# A minibinder against a Pyrobaculum PIN domain

The target is a PIN domain-containing protein from Pyrobaculum, possibly one domain of the full protein, and the binder has 93 residues. Nothing here is measured in the laboratory: the structures and all outcomes are computational predictions.

Target sequence: MTRGVVLGILDGELADVEREIVSGRLIPYISAVNLAEVEYVLRRRAGAEAASRVVDLLTKSRVFKVVDRLELHRAAAECKCKNAVAIGDCYAIALACLLGVKAYFRREVELERVVKRNRELEDVVYFI

Starting design: RDELVIREDKNRLDVSVGKNRVVIERDDDGKVHVRIELDGETIERTFDDADVEIDHYVFDDGDNATVLVAVISNDDPGANPNVFYVARYRLRR

Folding the sequences together gives this model.
């Protein structure tokens, strides 16, 4: 899961994805770095206390499986060196590779172009 | 724009935004019943009251608000309830 997908769920923009999670048909994983990105956006919107409450609910409910391993950080760094992709997106891609699953992304023109030109990324990235 | 309605008492939490709704209710038998209506799909789950904690929070960014409703397992991870409801409404100004 990327920051954009989590925020899209919170903003009500991704009701189909939310429904799959609530029903248990989808079990999402998120890196601790991507969760920190969610928190900083929420802090900018509504301050630290409100953002902490939201992030606490997301983690305590275990609706997202949070991953923070050195192996992930090394894989994200490698992704960043190989690709013109933001570091946060590299974490989502690296996590998907480590778990053997798809990385869920919102559509962005520049990212779509990078993914389309790289089969390894195309096999991992799922645009919703 | 849908309005957020929250009705809460000692044994019941009832949250709705438009046609989406979460009802969480404790019964006399020590069970917690969860019913979620989300975009025409109904999801129902039942838990032992001792196994879960219910929480909700309204996240307000000035122009819009999001309500989060969570069922939090007191047990270790194999039985995570995975119940999470998100709804959004605009604040009246």
């Amino acid at each position: 899961m990327t920051r954009g997908v989590v925020l899209g769920i919170l903003d009500g923009e991704l009701a189909d994805v939310e429904r799959e999670i609530v029903s248990g048909r989808l079990i999402p994983y998120i890196s601790a770095v991507n969760l920190a990105e969610v928190e900083y956006v929420l802090r900018r919107r509504a301050g630290a206390e409100a953002a902490s409450r939201v992030v606490d609910l997301l983690t305590k409910s275990r609706v997202f499986k949070v991953v923070d391993r050195l192996e992930l950080h090394r894989a994200a760094a490698e992704c960043k060196c190989k690709n013109a992709v933001a570091i946060g997106d590299c974490y989502a891609i690296a996590l998907a590779c480590l778990l053997g699953v798809k990385a869920y992304f919102r559509r962005e023109v520049e990212l779509e172009r990078v993914v389309k030109r790289n089969r390894e990324l195309e096999d991992v990235v799922y645009f919703i | 724009r849908d309005e957020l309605v929250i009705r809460e008492d000692k044994n019941r939490l009832d949250v709705s935004v438009g046609k989406n709704r979460v009802v969480i209710e404790r019964d006399d038998d020590g069970k917690v019943h969860v019913r979620i209506e989300l975009d025409g799909e109904t999801i129902e789950r039942t838990f032992d009251d001792a196994d879960v904690e219910i929480d909700h929070y309204v996240f307000d960014d000035g122009d819009n608000a999001t309500v989060l409703v969570a069922v939090i397992s007191n047990d270790d991870p194999g039985a995570n309830p995975n119940v999470f409801y998100v709804a959004r409404y605009r604040l009246r100004r």

The starting design lays a β-sheet across a largely helical target surface. On one side, binder I36, L38 and I43 cover the stretch from target E18 to S23, while binder D39 and E41 form salt bridges with target R19, and E41 also with target R25. On the other, binder Y57, F59, L68 and A70 meet a mostly nonpolar patch that includes target L42, A46, A50, V54 and L57. In between, binder F84 touches target L58 and V63, and binder V86 rests on target I9, L10 and E18.

All mutations are in the binder, and each mutant is built on and compared with the best design so far.

1. P77E+V86Y is strongly disfavored by the calculation. Binder V86 sits on strand 8 against target I9 and L10, with a backbone hydrogen bond to target E18. Tyrosine keeps only a faint contact with E18, which suggests that the ring is too large for the site. In the binder's loop, E77 also gives up most of the proline's contact with target R62, so either mutation may be responsible.

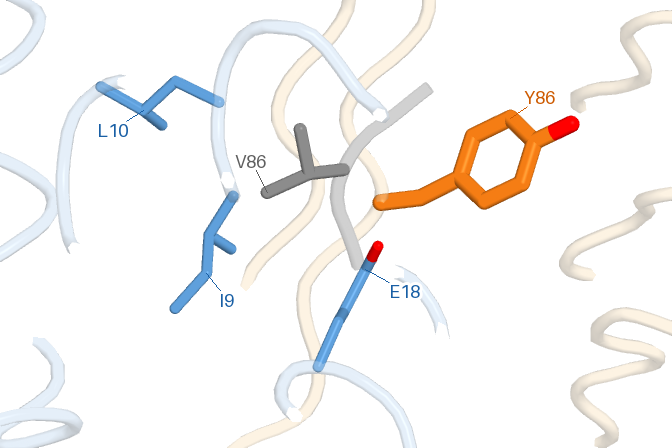
V86Y beside target I9, L10 and E18, with the old side chain in gray, the new one in orange and target residues in blue. The close-ups each come from a single predicted structure, whose polar contacts are dashed; a bond that most other predictions lack is treated as absent in the text.

2. F59Y+N80H comes out about level in the prediction and is not kept. On strand 6, tyrosine covers the same target residues as phenylalanine (L42, A46, A50 and V54), so there appears to be room for the hydroxyl. The loop mutation N80H removes only a marginal contact with target K65.

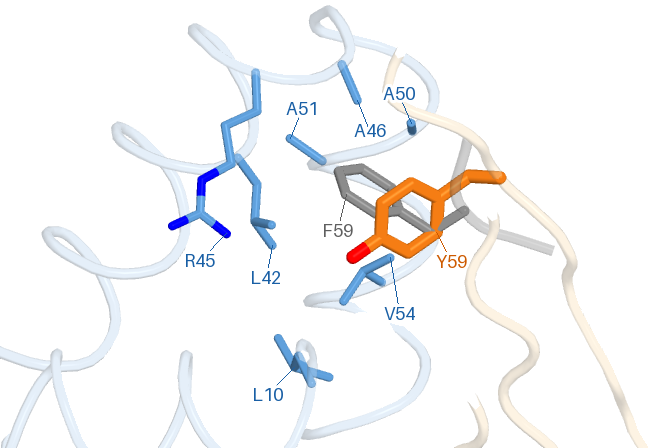
F59Y among target L42, A46, A50 and V54.

3. The calculation has no clear preference for or against V86I+R88T, and the starting design stays. Isoleucine loses the valine's contacts with target I9 and L10 and only grazes target E18. Threonine, further along strand 8, loses the arginine's hydrogen bond to the backbone of target D11. Binder D39 meanwhile settles against target A15 and R19, which may offset these losses.

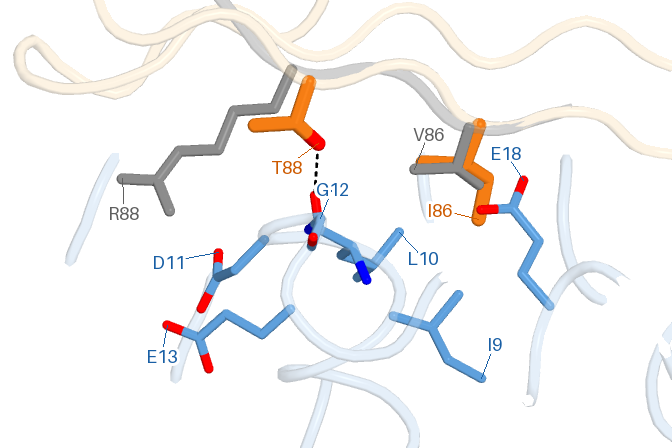
V86I and R88T near target I9, L10, D11 and E18.

4. Y57W+L68V falls far behind in the prediction. Binder Y57 on strand 6 and binder L68 on strand 7 both touch target V54, and neither replacement does. Tryptophan keeps only target R53, and the shorter valine only target L57. Binder F59 also slips off target L42. Poorer coverage of this hydrophobic patch is a likely cause, though the two mutations cannot be separated.

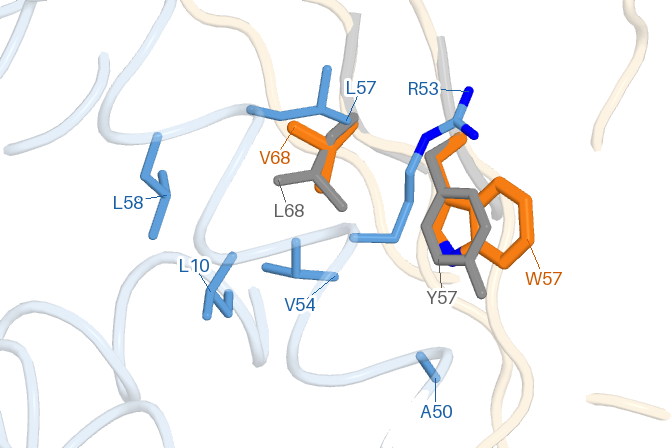
Y57W and L68V facing target R53, V54 and L57.

5. F59Y+Y85F is favored by the calculation and becomes the best design so far. Binder Y59 again preserves the contacts with target L42, A46, A50 and V54, while F85 on strand 8 merely brushes target E18, as the tyrosine did. The contacts do not explain the gain. The contrast with mutant 2 hints that the accompanying mutation matters, but neither change is tested alone.

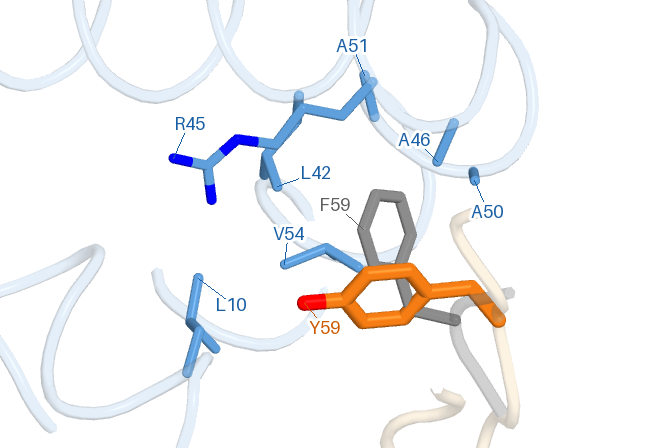
F59Y with target L42, R45, A46, A50 and V54 around it.

6. I43V+I72F comes out behind in the prediction. Valine on strand 5 still touches target V22 and S23, though with less nonpolar surface to bury. Phenylalanine on strand 7 keeps the isoleucine's contact with target K60 and adds target S61. Binder D39 draws away from target A15 and R19, so the cost may lie partly in a shift of that loop.

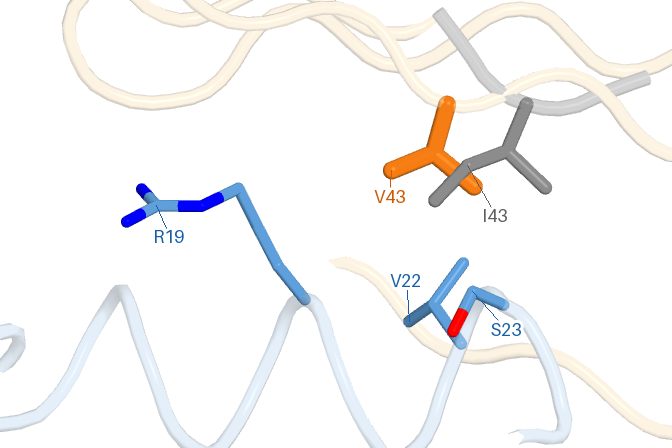
I43V next to target R19, V22 and S23.

7. The calculation disfavors Y57M+S73E. In the best design so far, binder Y57 touches target A50, R53 and V54, and methionine trades A50 for target L57. The salt bridge from binder D55 to target R53 disappears as well. At the end of strand 7, E73 finds no lasting partner despite the nearby target K60 and R62, so its new charge seems to bring nothing.

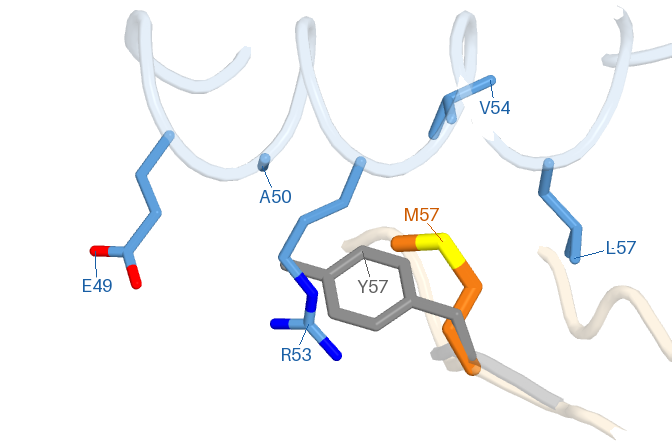
Y57M near target A50, R53, V54 and L57.

8. With E41D+D60M, the design comes out behind in the prediction. The shorter aspartate on strand 5 keeps the salt bridges to target R19 and R25 and even escapes the nearby negative charge of target E20. Binder position 60, on strand 6, hardly meets the target with either side chain. These contacts offer no clear reason for the setback.

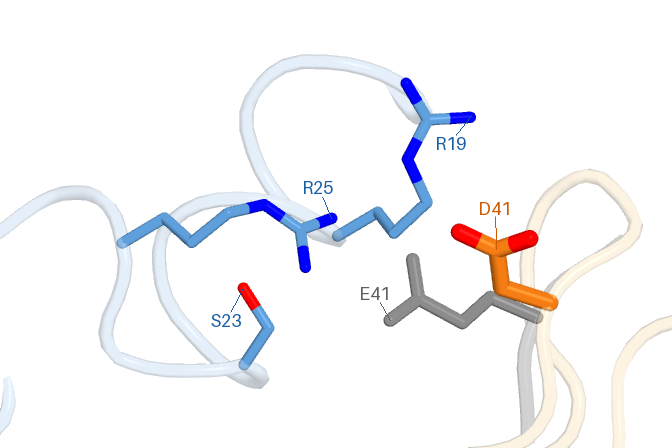
E41D with target R19, S23 and R25.

9. D55E+N82E is disfavored by the calculation. The longer glutamate on strand 6 keeps the salt bridge to target R53 and reaches target K60 too. In the loop, however, E82 loses the hydrogen bond that asparagine makes to the backbone of target S61. A carboxylate cannot donate such a bond as an amide can, and this loss may outweigh the extra ion pair.

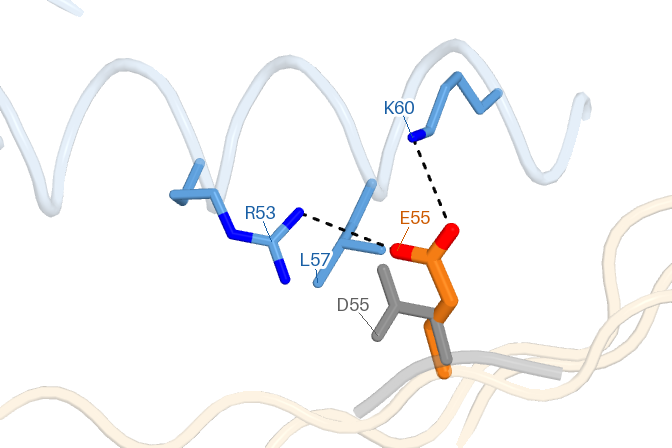
D55E among target R53, L57 and K60.

10. The prediction puts D61L+V86P behind. Proline has no backbone NH and fits poorly in a strand, and here it loses the valine's hydrogen bond to target E18 along with the contacts to target I9 and L10. On strand 6, leucine only skims target R45, which the aspartate lay against. Binder R88 also loses its salt bridge to target D11. Either mutation could contribute.

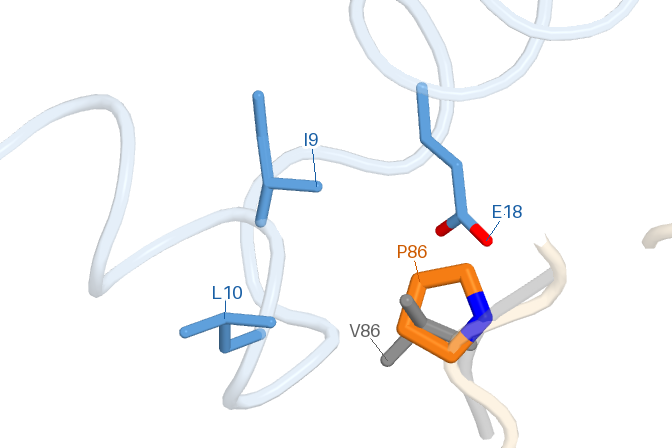
V86P beside target I9, L10 and E18.

11. D75K, on its own, is disfavored by the calculation. Binder D75 lies in a loop and makes a backbone hydrogen bond with target R62, whereas lysine holds no stable contact. Binder S73 picks up a backbone bond to R62 instead, but a positive charge near this arginine is plausibly less welcome than a negative one.

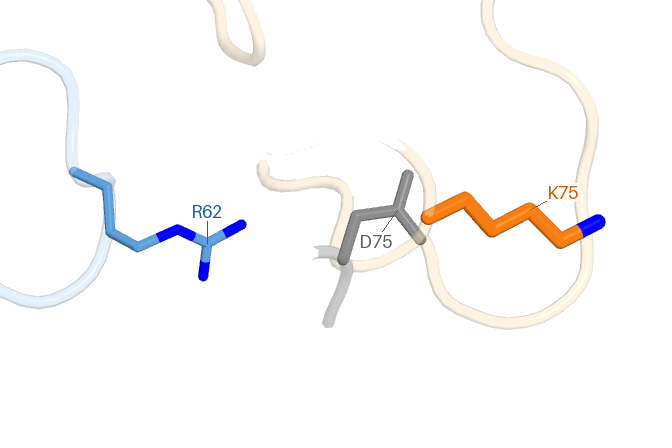
D75K near target R62.

12. D60N+F84S comes out behind in the prediction. Asparagine stays as peripheral as the aspartate it replaces. On strand 8, serine keeps target V63 but exchanges target L58 for S61. Placing a small polar group where a ring covered nonpolar surface is the likelier source of the penalty.

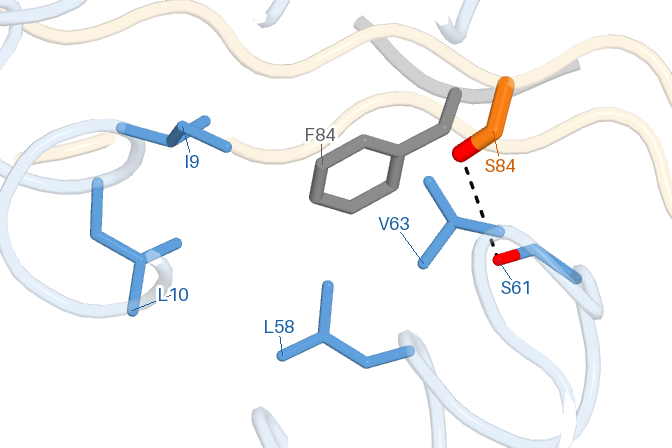
F84S facing target L58, S61 and V63.

13. F84L alone comes out ahead in the prediction and is carried forward. Leucine holds target V63 and, like serine, gives up target L58, so that contact appears dispensable. Elsewhere, binder I36 returns to target V22, binder I72 reaches target S61, and binder S73 makes a backbone hydrogen bond with target R62. A side chain that is compact but still hydrophobic may let the sheet sit more snugly.

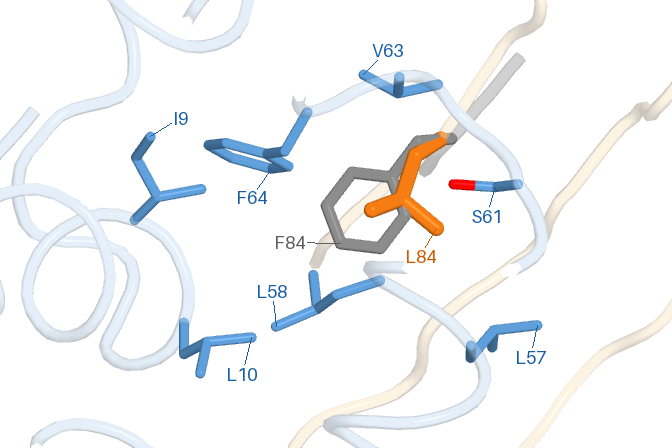
F84L facing target L57, L58, S61 and V63.

14. E41D+Y57L is disfavored by the calculation. This time the aspartate bridges only to target R19 and loses target R25. Leucine at binder position 57 keeps target R53 and V54 and exchanges target A50 for L57, while binder L68 loses target V54. Both mutants containing E41D fall behind, which casts suspicion on the shorter acid without isolating it.

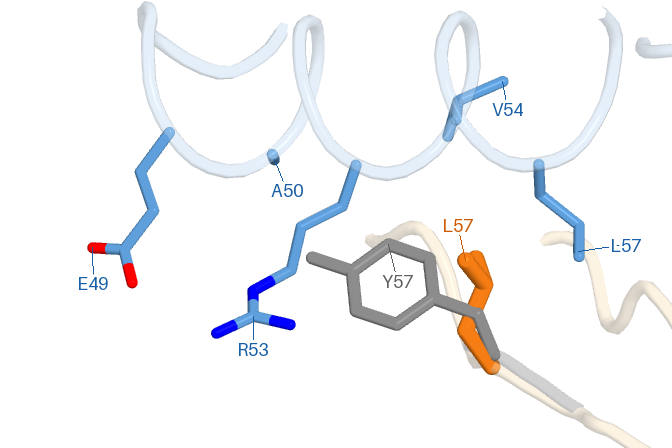
Y57L near target A50, R53, V54 and L57.

15. Y57L+D60K is favored by the calculation and takes over as the best design so far. Leucine makes the same contacts as in mutant 14, so the different outcome probably reflects its partner. Binder K60 only brushes target A46, but its neighbor, binder D61, gains a salt bridge to target R45, and binder E53 comes to lie against target K60. The lysine may act indirectly, by easing the crowding of negative charge on this strand.

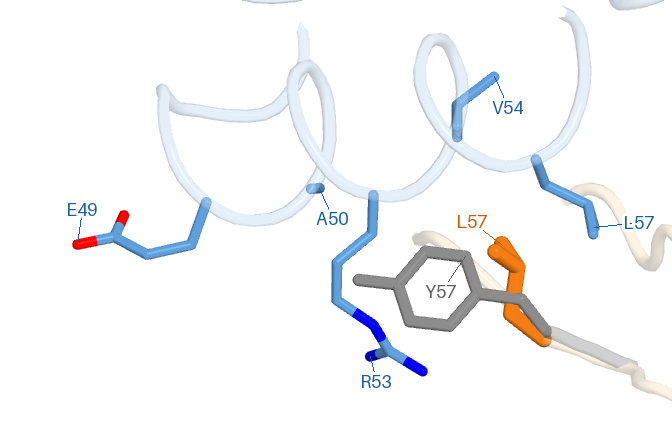
Y57L along the target helix carrying A50, R53, V54 and L57.

16. L68T lands far behind in the prediction. Binder L68 now spans target L10 and L57, and threonine reaches only the latter, with no other contact changing. Because this mutation stands alone, the large penalty belongs to position 68. Threonine is shorter and more polar, and the poor result of the mutant carrying the nonpolar L68V suggests that length matters.

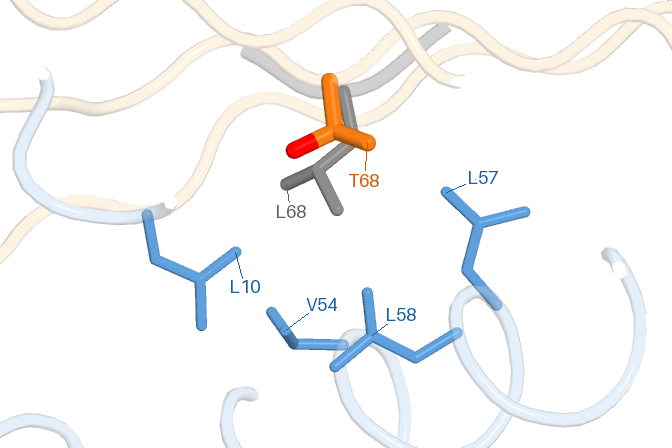
L68T among target L10, V54, L57 and L58.

17. The calculation heavily disfavors I43W+T66I. Tryptophan keeps target V22 but loses S23, and nearby binder L38 and D39 lose target V22 and A15 respectively, as though the bulky ring pushes this side of the sheet away. On strand 7, isoleucine lacks the hydroxyl with which T66 bonds to the backbone of target L10. Both changes are plausible causes.

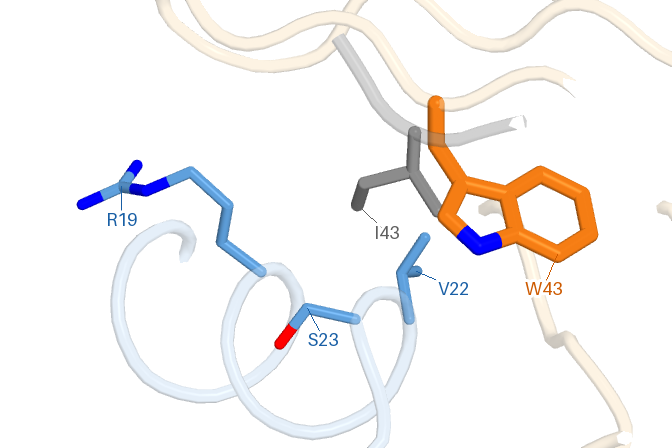
I43W next to target R19, V22 and S23.

The best design overall is mutant 15, which differs from the start by Y57L+F59Y+D60K+F84L+Y85F. It comes out far ahead of the starting design in the prediction, and its interface is modelled with confidence.

Final design: RDELVIREDKNRLDVSVGKNRVVIERDDDGKVHVRIELDGETIERTFDDADVEIDHLVYKDGDNATVLVAVISNDDPGANPNVLFVARYRLRR

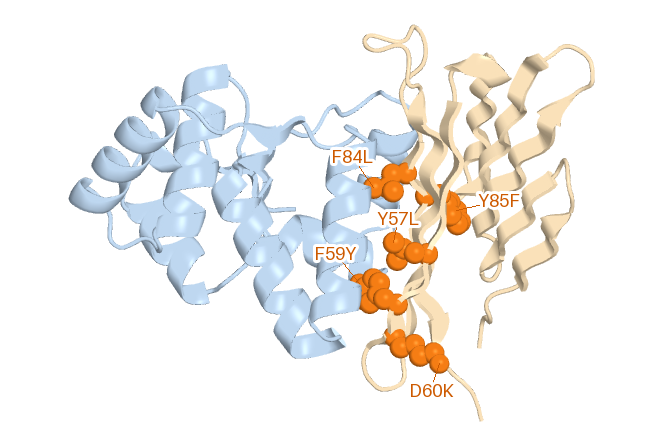
The whole final complex, with the target in pale blue, the binder in pale orange and the side chains that differ from the start as orange spheres.

Against this target, the predictions favor a sheet with well-fitted, mostly medium-sized hydrophobic side chains at its center. The clearest evidence is for leucine at binder position 68, reaching target L10 and L57, and for leucine over phenylalanine at binder position 84, against target V63. The best design also has an aromatic ring at 59 over target L42, A46 and V54, leucine at 57 beside target V54, isoleucine at 43 on target V22 and S23, and valine at 86 on target I9 and L10, where isoleucine seems tolerable.

Around this center, the favored designs set binder D39 and E41 against target R19, with E41 also reaching R25, and keep binder D75 acidic near target R62. They retain the hydrogen-bond donors T66 and N82, which meet the target backbone at L10 and S61. The predictions argue against a short side chain at binder position 68 and against lysine at 75. With less certainty, since these come from paired mutations, they also argue against tryptophan at 43 or 57, tyrosine or proline at 86, serine at 84 and a shortened acid at 41.